Mutating a minibinder against bacterial ribosome recycling factor

Target, bacterial ribosome recycling factor (possibly a single domain): MNEDIIIALPSLIHRVGGETAKQAKAIALQYECELKRVRRSRNWNVTGDAIKVQTYALQLKAHQMISQKLNKQGDGEFHYLIKKIETALLGHADKLETLEAKLIRLITQIPSITLSKLVLLTHCTEAEARVARFEAEGW

Starting binder: SEEEKQRELKRLSDMVEALLLEMAKNPPILVALNKGGEKEAARAVFDKNISLAGKVARVERMIAEVEAQ

Here is the predicted structure of the unmutated complex.
């Protein structure tokens, strides 16, 4: 549905190293994102759907968190990449709210909202509204 | 109070950590399912991770709101 976003990663190899970039590229593919060097440049791009790019960045954060618990030296190996992606995503907030997230936001803002009202406001199915209420209440 | 704020920040940070740990379990599962041709199961795991990422993003916003208090 949404068009892919493109996030610039200047001098990626210099910042994170070749092995880290290789790992990051492999993880990007798992989330239908592409981490690719700009032809004849030191710059790289991440491309993908905004929600998938957000998920990718959080997966990098998860991997980094585990690595940092085992080795506590400095910033984590993906810090540069995560920071660049998170900063760029601030400009794409309109693309980051899934239907489920919107429903959960409405339920959190208006706890008494009915399933019928959620369907009316968002054009979701009743089943989708029910799932979102369950998810909102499971916190 | 400052103590209550720090307690809430700790609670929310622990939630982020738990969600990230759950997300971390899924990439090897995705690789195995895709390699085995289990496309529907792989899509379900992928969708689970999208949902988990959304929860992380929501908790991170809650952390920011508490910090702004």
């Amino acid at each position: 549905m949404n068009e892919d976003i493109i996030i610039a990663l200047p001098s990626l190899i210099h910042r994170v190293g070749g092995e880290t970039a290789k790992q990051a590229k492999a993880i990007a593919l798992q989330y239908e994102c592409e981490l690719k060097r700009v032809r004849r440049s030191r710059n790289w791009n991440v491309t993908g759907d905004a929600i998938k790019v957000q998920t990718y960045a959080l997966q990098l954060k998860a991997h980094q968190m585990i690595s940092q618990k085992l080795n506590k030296q400095g910033d984590g190996e993906f810090h540069y990449l995560i920071k660049k992606i998170e900063t760029a995503l601030l400009g794409h907030a309109d693309k980051l709210e899934t239907l489920e997230a919107k429903l959960i936001r409405l339920i959190t803002q208006i706890p008494s909202i009915t399933l019928s009202k959620l369907v009316l406001l968002t054009h979701c199915t009743e089943a989708e509204a029910r799932v979102a209420r369950f998810e909102a209440e499971g916190w | 109070s400052e103590e209550e704020k720090q307690r809430e920040l700790k609670r929310l940070s622990d939630m982020v950590e738990a969600l990230l740990l759950e997300m971390a379990k899924n990439p090897p599962i995705l690789v195995a399912l895709n390699k085995g041709g289990e496309k529907e199961a792989a899509r379900a795991v992928f969708d689970k991770n999208i949902s988990l990422a959304g929860k992380v993003a929501r908790v991170e916003r809650m952390i920011a709101e508490v910090e702004a208090q």

The structures and binding outcomes here are all predictions, with no laboratory measurements behind them.

1. Changing Glu60 to Arg, in helix 2 of the starting binder, was predicted to hurt. Glu60 had formed a salt bridge with target Lys61 while sitting near the like charge of target Glu86. Arginine reversed the arrangement, pairing with Glu86 and bringing a positive charge close to Lys61, apparently an unfavorable trade. The start remained the working design.

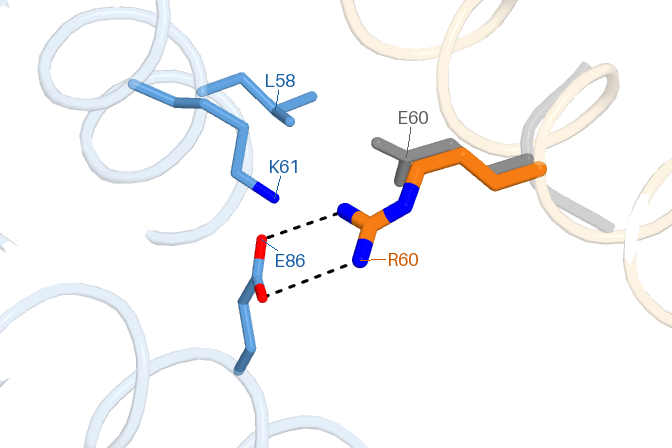
Binder Glu60 to Arg, with the old side chain in gray, the new one in orange, and target Leu58, Lys61 and Glu86 in blue. Only one of the repeated predictions is pictured each time, with dashes for its possible hydrogen bonds; the text counts only contacts that most of the models share.

2. Met15 to Ser, Met23 to Asn and Pro27 to Thr in helix 1, with Ala57 to Phe in helix 2, gave a variant far inferior by the score. Ser15 lost the packing against target Trp139, as did binder Lys55. Asn23 still met target Leu58 but lacked the backbone hydrogen bond to target Gln59, which bonded to Thr27 instead. Phe57, like the alanine, only grazed target Gln54. Reduced nonpolar packing may have contributed, though no single mutation could be blamed, and all were dropped.

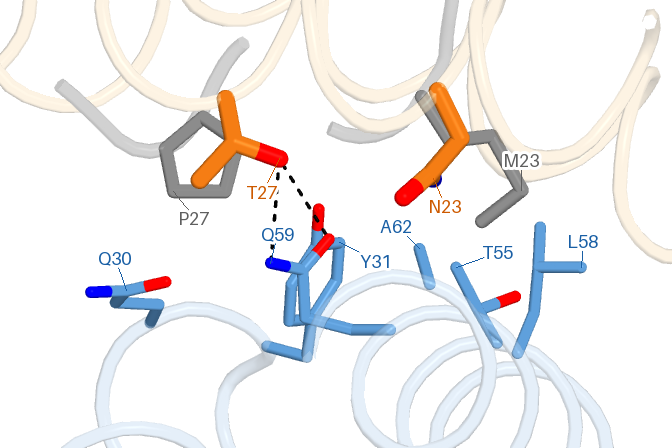
Binder Met23 to Asn and Pro27 to Thr, with target residues including Tyr31, Leu58 and Gln59.

3. Leu20 to Met in helix 1, plus Phe46 to Arg, Lys55 to Gly and Arg58 to Ile in helix 2, was predicted to be severely damaging. In the working design, Leu20 lay against target Leu58, Lys61, Ala62 and Met65, and Phe46 against target Tyr31, Glu32 and Lys52. Lys55 reached target Glu135 and Trp139, and Arg58 met target Ile104. The variant could not be placed reliably, so its contacts were unknown. Losing an aromatic ring and putting flexible glycine in a helix were both plausible costs.

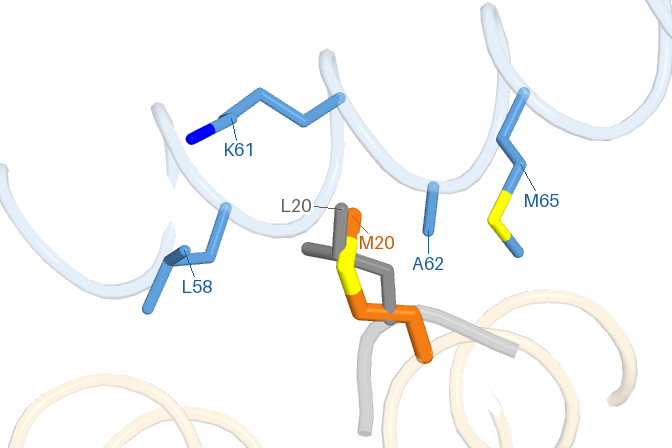
Binder Leu20 to Met, with target Leu58, Lys61, Ala62 and Met65.

4. The next variant combined Glu17 to Ile, Pro27 to Ile, Ile50 to Ala and Glu60 to Lys across both helices, and was predicted to destabilize the complex greatly. It removed the acidic partners of target Lys69 and Lys61, replaced the proline beside target Gln59, and shortened the side chain resting on target Ile51, Lys52 and Thr55. No dependable binding geometry emerged to show which loss mattered, and the working design stayed unchanged.

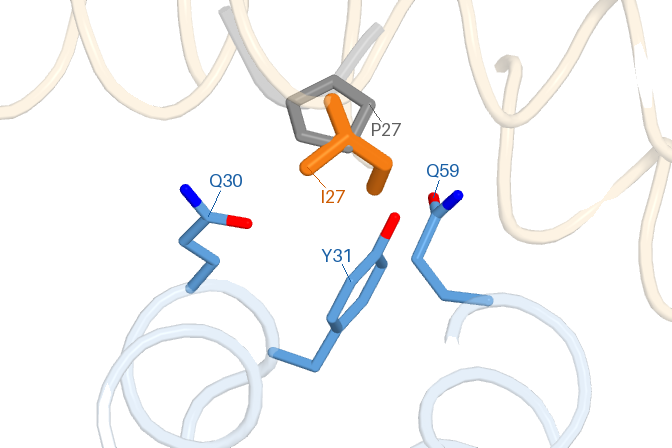
Binder Pro27 to Ile, overlaid on the earlier design's pose, with target Gln30, Tyr31 and Gln59.

5. Arg58 to Leu, alone in helix 2, was predicted to stabilize the complex. Arginine had touched target Ile104, and leucine kept that contact while adding target Arg105 and Trp139. A compact, uncharged side chain probably suited this largely nonpolar patch with a basic neighbor. Elsewhere, binder Met23, Pro28 and Ala53 gained packing on target Gln59, Tyr31 and Leu58, respectively, while binder Pro27 lost its contact with Gln59. This variant became the working design.

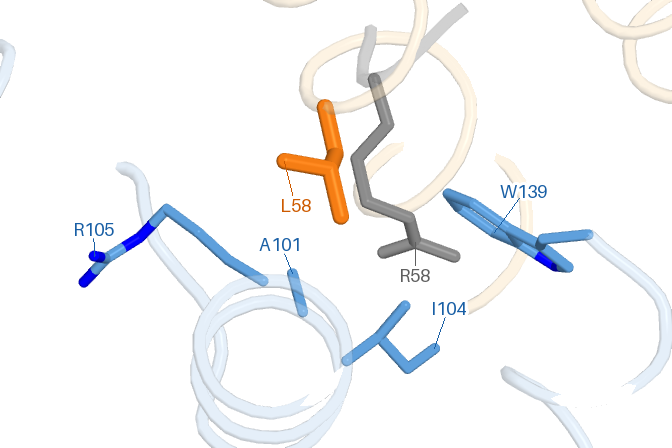
Binder Arg58 to Leu, with target Ala101, Ile104, Arg105 and Trp139.

6. At the same binder position, Leu58 to Met was inferior by the score. Methionine held on to target Trp139 but lost Ile104 and Arg105, and binder Lys55 also gave up some packing. Hydrophobicity alone seemed insufficient, with branched leucine perhaps fitting better than a flexible, unbranched chain. Leucine was kept.

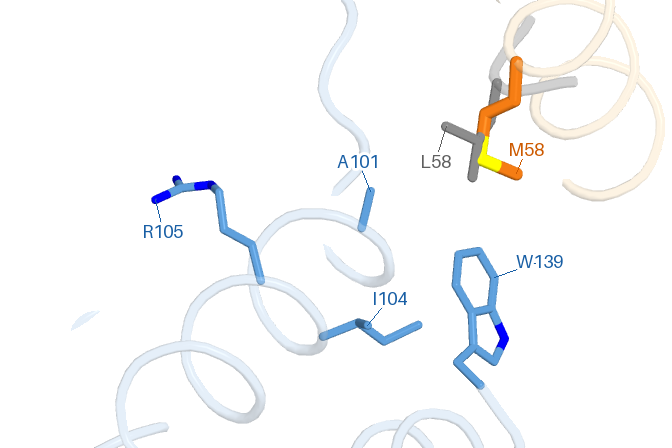
Binder Leu58 to Met, with target Ala101, Ile104, Arg105 and Trp139.

7. Val59 to Ala, one residue further along helix 2, was expected to help. Both side chains touched target Trp139, so the local contacts did not explain the gain. The smaller residue may have let the helix settle differently, and alanine also favors helices more than valine does. Binder Met23 regained its backbone hydrogen bond to target Gln59, Pro27 returned to that glutamine, and binder Arg61 leaned on target Arg105, although some other packing disappeared. Ala59 joined Leu58 in the working design.

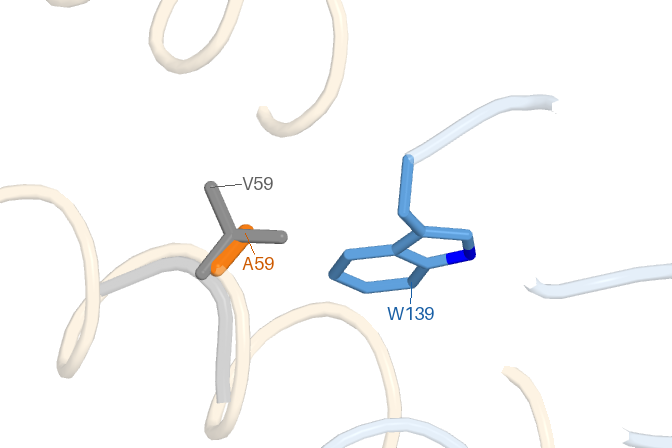
Binder Val59 to Ala, with target Trp139.

8. In helix 1, Leu21 to Met was predicted to be tolerated, with no clear gain or loss. Leucine had contacted target Met65 and Ile66, whereas methionine met only Met65. That suggested the Ile66 contact counted for little. The working design kept Leu21.

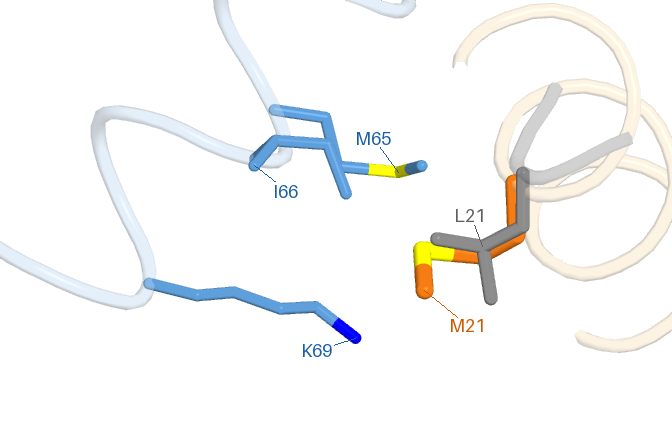
Binder Leu21 to Met, with target Met65, Ile66 and Lys69.

9. Together, Ala24 to Arg in helix 1 and Ile50 to Met, Glu60 to Met and Arg61 to Val in helix 2 were expected to hurt badly. Ala24 had sat against target Ile66, and Ile50 against target Ile51, Lys52 and Thr55. Binder Glu60 and Arg61 had formed salt bridges with target Lys61 and Glu97, respectively. Crowding at position 24 or lost charge pairing could have contributed, but the modelled complex was too uncertain to tell. None was carried forward.

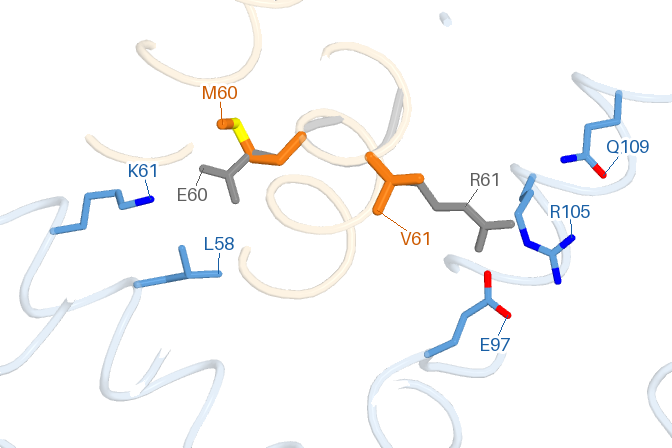
Binder Glu60 to Met and Arg61 to Val, overlaid on the earlier design's pose, with target residues including Lys61, Glu97 and Arg105.

10. A variant carrying Leu21 to Glu, Phe46 to Leu, Ile50 to Tyr and Lys55 to Leu was far inferior by the score and was set aside. It introduced a charge where binder Leu21 had met target Met65 and Ile66, reshaped the helix 2 side chains around target Lys52, and removed the lysine that had paired with target Glu100 and Glu135. With no trustworthy placement on the target, these remained only candidate explanations.

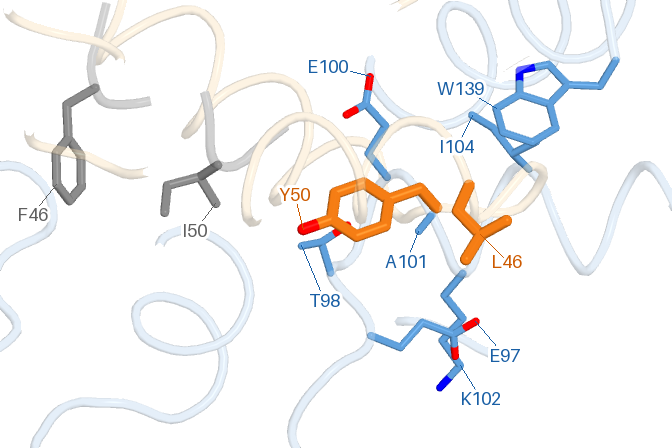
Binder Phe46 to Leu and Ile50 to Tyr, overlaid on the earlier design's pose, with target residues including Glu100, Ile104 and Trp139.

11. Leu20 to Tyr and Met23 to Arg in helix 1, with Asn49 to Gly and Ala57 to Ser in helix 2, were predicted to destabilize the complex sharply. Leu20 and Met23 had both covered target Leu58, and Asn49 had hydrogen bonded to target Tyr31 and Gln59, while Ala57 made only glancing contact. Disturbing packing and hydrogen bonds together was probably costly, although the new arrangement could not be modelled with confidence. The working design stood.

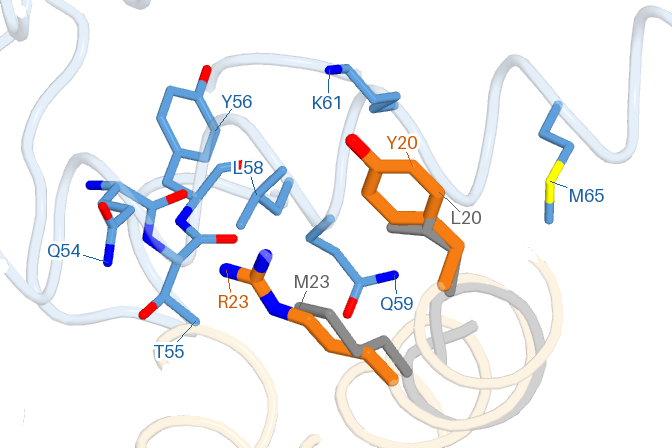
Binder Leu20 to Tyr and Met23 to Arg, overlaid on the earlier design's pose, with target residues including Leu58, Gln59, Lys61 and Met65.

12. On its own, Ile50 to Glu in helix 2 was predicted to be highly damaging. Isoleucine had nestled against target Ile51, Lys52 and Thr55, and with glutamate no reliable bound position was found. A nearby lysine might seem to invite an acid, but burying a carboxylate costs it its surrounding water, and this site probably needed nonpolar packing. Ile50 stayed.

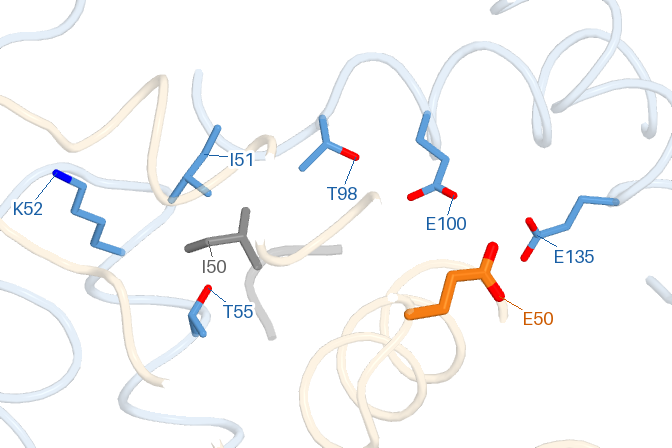
Binder Ile50 to Glu, overlaid on the earlier design's pose, with target residues including Ile51, Lys52 and Thr55.

13. One helical turn along, Ala53 to Glu was expected to hurt greatly. The alanine methyl group had rested on target Thr55, while the variant's contacts were too uncertain to read. Either the added size or the charge could have been responsible, and the mutation was dropped.

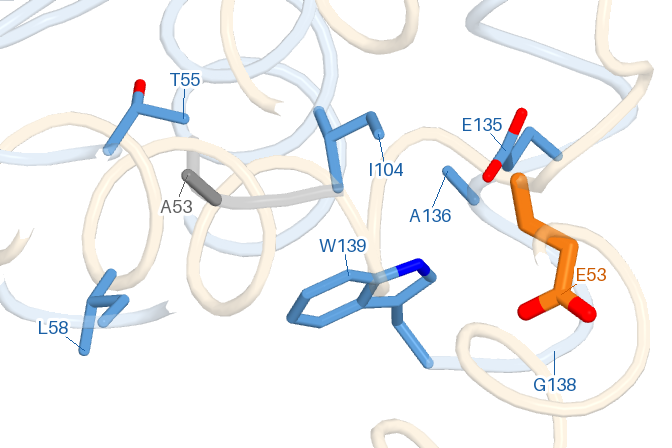
Binder Ala53 to Glu, overlaid on the earlier design's pose, with target residues including Thr55, Leu58 and Glu135.

14. Ala53 to Trp, at the same site, was far inferior by the score. Beyond target Thr55, the ring reached Ile51, Gln54, Leu58, Leu96 and Thr98, but binder Leu20 lost its hold on target Lys61 and Ala62. The bulky ring may have wedged the helices out of their preferred position despite its broad contacts. Taken with the glutamate result, this suggested room for only a small residue, and alanine was retained.

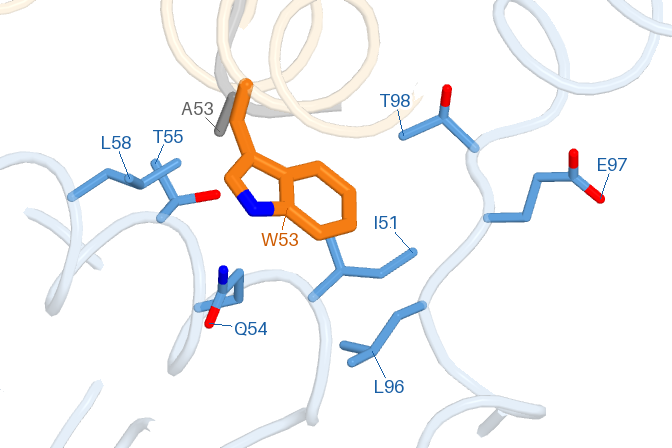
Binder Ala53 to Trp, with target residues including Ile51, Gln54, Thr55, Leu58, Leu96 and Thr98.

15. Met15 to Arg and Pro27 to Phe in helix 1, with Gly54 to Ser and Leu58 to Arg in helix 2, were predicted to be advantageous. Proline had met only target Gln59, whereas Phe27 also spread over target Ile27, Gln30 and Tyr31. Nearby, binder Leu30 and Val31 gained packing on target Tyr31 and Gln30, respectively, and binder Asn34 hydrogen bonded to Gln30. Arg15 preserved the contact with target Trp139, and Ser54, like glycine, hardly engaged the target. Arg58 kept target Trp139 but lost Ile104 and Arg105, and salt bridges to target Glu97 and Glu100 disappeared. The wider helix 1 interface may have outweighed those losses, though no mutation was isolated. All four entered the working design.

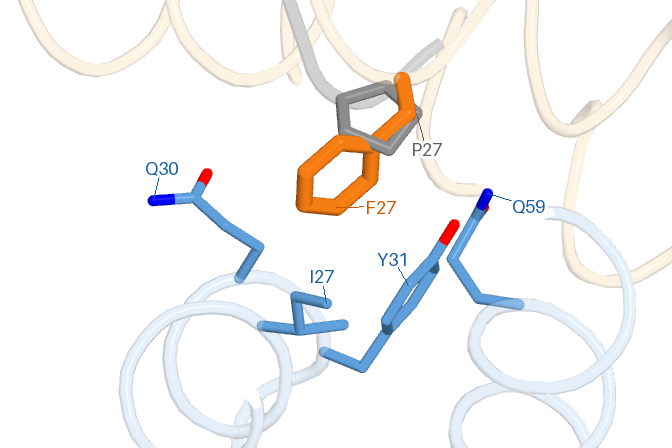
Binder Pro27 to Phe, with target Ile27, Gln30, Tyr31 and Gln59.

16. Glu60 to Gln in helix 2 left the design about level by the score. Glutamine only brushed target Leu58 and Lys61, giving up both the salt bridge to Lys61 and the repulsion from target Glu86. Those effects may have cancelled, which suggested that the earlier arginine suffered from its charge or bulk more than from the missing acid. Glu60 was kept.

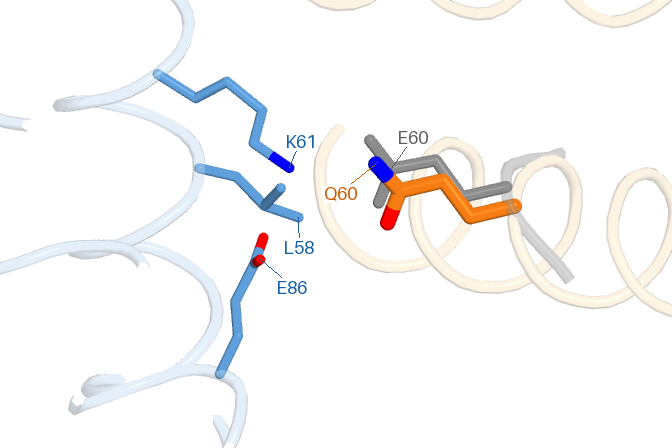
Binder Glu60 to Gln, with target Leu58, Lys61 and Glu86.

17. Changing Leu21 to Lys in helix 1 was predicted to be essentially neutral. Lysine lay against target Met65 as leucine had, although binder Glu17 lost its packing there. The site was probably exposed enough for the lysine's carbon chain to make contact while its charge stayed in water. The working design was unchanged.

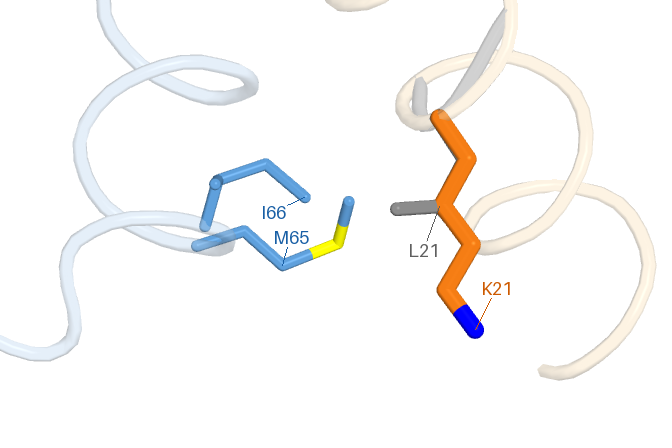
Binder Leu21 to Lys, with target Met65 and Ile66.

18. Phe27 to Leu in helix 1 was expected neither to help nor to hurt. Leucine retained target Ile27, Gln30 and Gln59, while both it and binder Leu30 lost touch with target Tyr31. An aromatic ring therefore seemed unnecessary when another sizeable nonpolar side chain covered most of the patch. Phe27 remained.

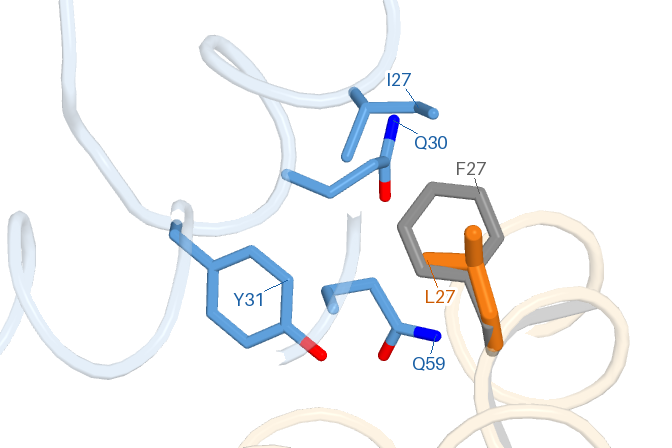
Binder Phe27 to Leu, with target Ile27, Gln30, Tyr31 and Gln59.

The best design overall was variant 15, which was far superior to the start by the score and had a confidently predicted interface. It carried Met15 to Arg, Pro27 to Phe, Gly54 to Ser and Val59 to Ala, with position 58 back at its original arginine.

Final binder: SEEEKQRELKRLSDRVEALLLEMAKNFPILVALNKGGEKEAARAVFDKNISLASKVARAERMIAEVEAQ

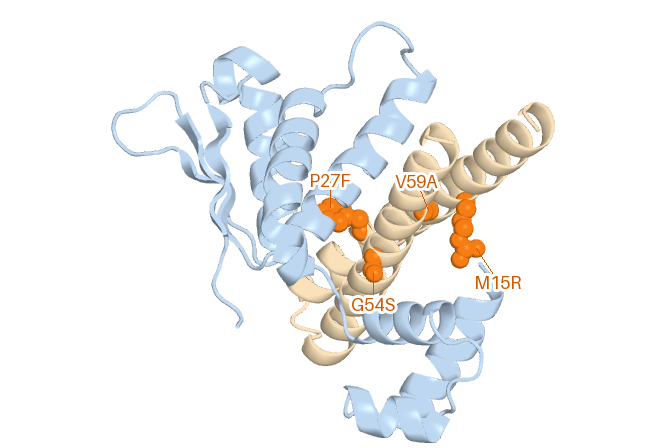
The whole final complex, with the target in pale blue, the binder in pale orange and side chains that differ from the start as orange spheres.

Against this target, the predictions favored a nonpolar center built from both binder helices. Leu20, Met23 and Val56 gathered around target Leu58, while Phe46 and Ile50 covered the surface around target Tyr31, Lys52 and Thr55. Single mutations supported isoleucine over an acid at binder position 50, and small alanines at 53 and 59. Phenylalanine or leucine served about equally at position 27, facing target Ile27, Gln30 and Gln59. At position 58, near target Trp139, leucine was preferred to arginine and methionine in direct comparisons, although it was not retested in the final background.

Around that center, the favored model paired binder Glu17, Arg43 and Lys55 with target Lys69, Glu32 and Glu135, respectively, and included hydrogen bonds from binder Asn34, Asn49 and Ser51, none of them tested alone. Binder position 21 accepted leucine, methionine or lysine, and position 60 accepted glutamate or glutamine. The predictions argued against glutamate at 50 or 53, bulk at 53 and arginine at 60, and every combination that replaced Leu20, Met23, Phe46 or Ile50 was expected to hurt badly.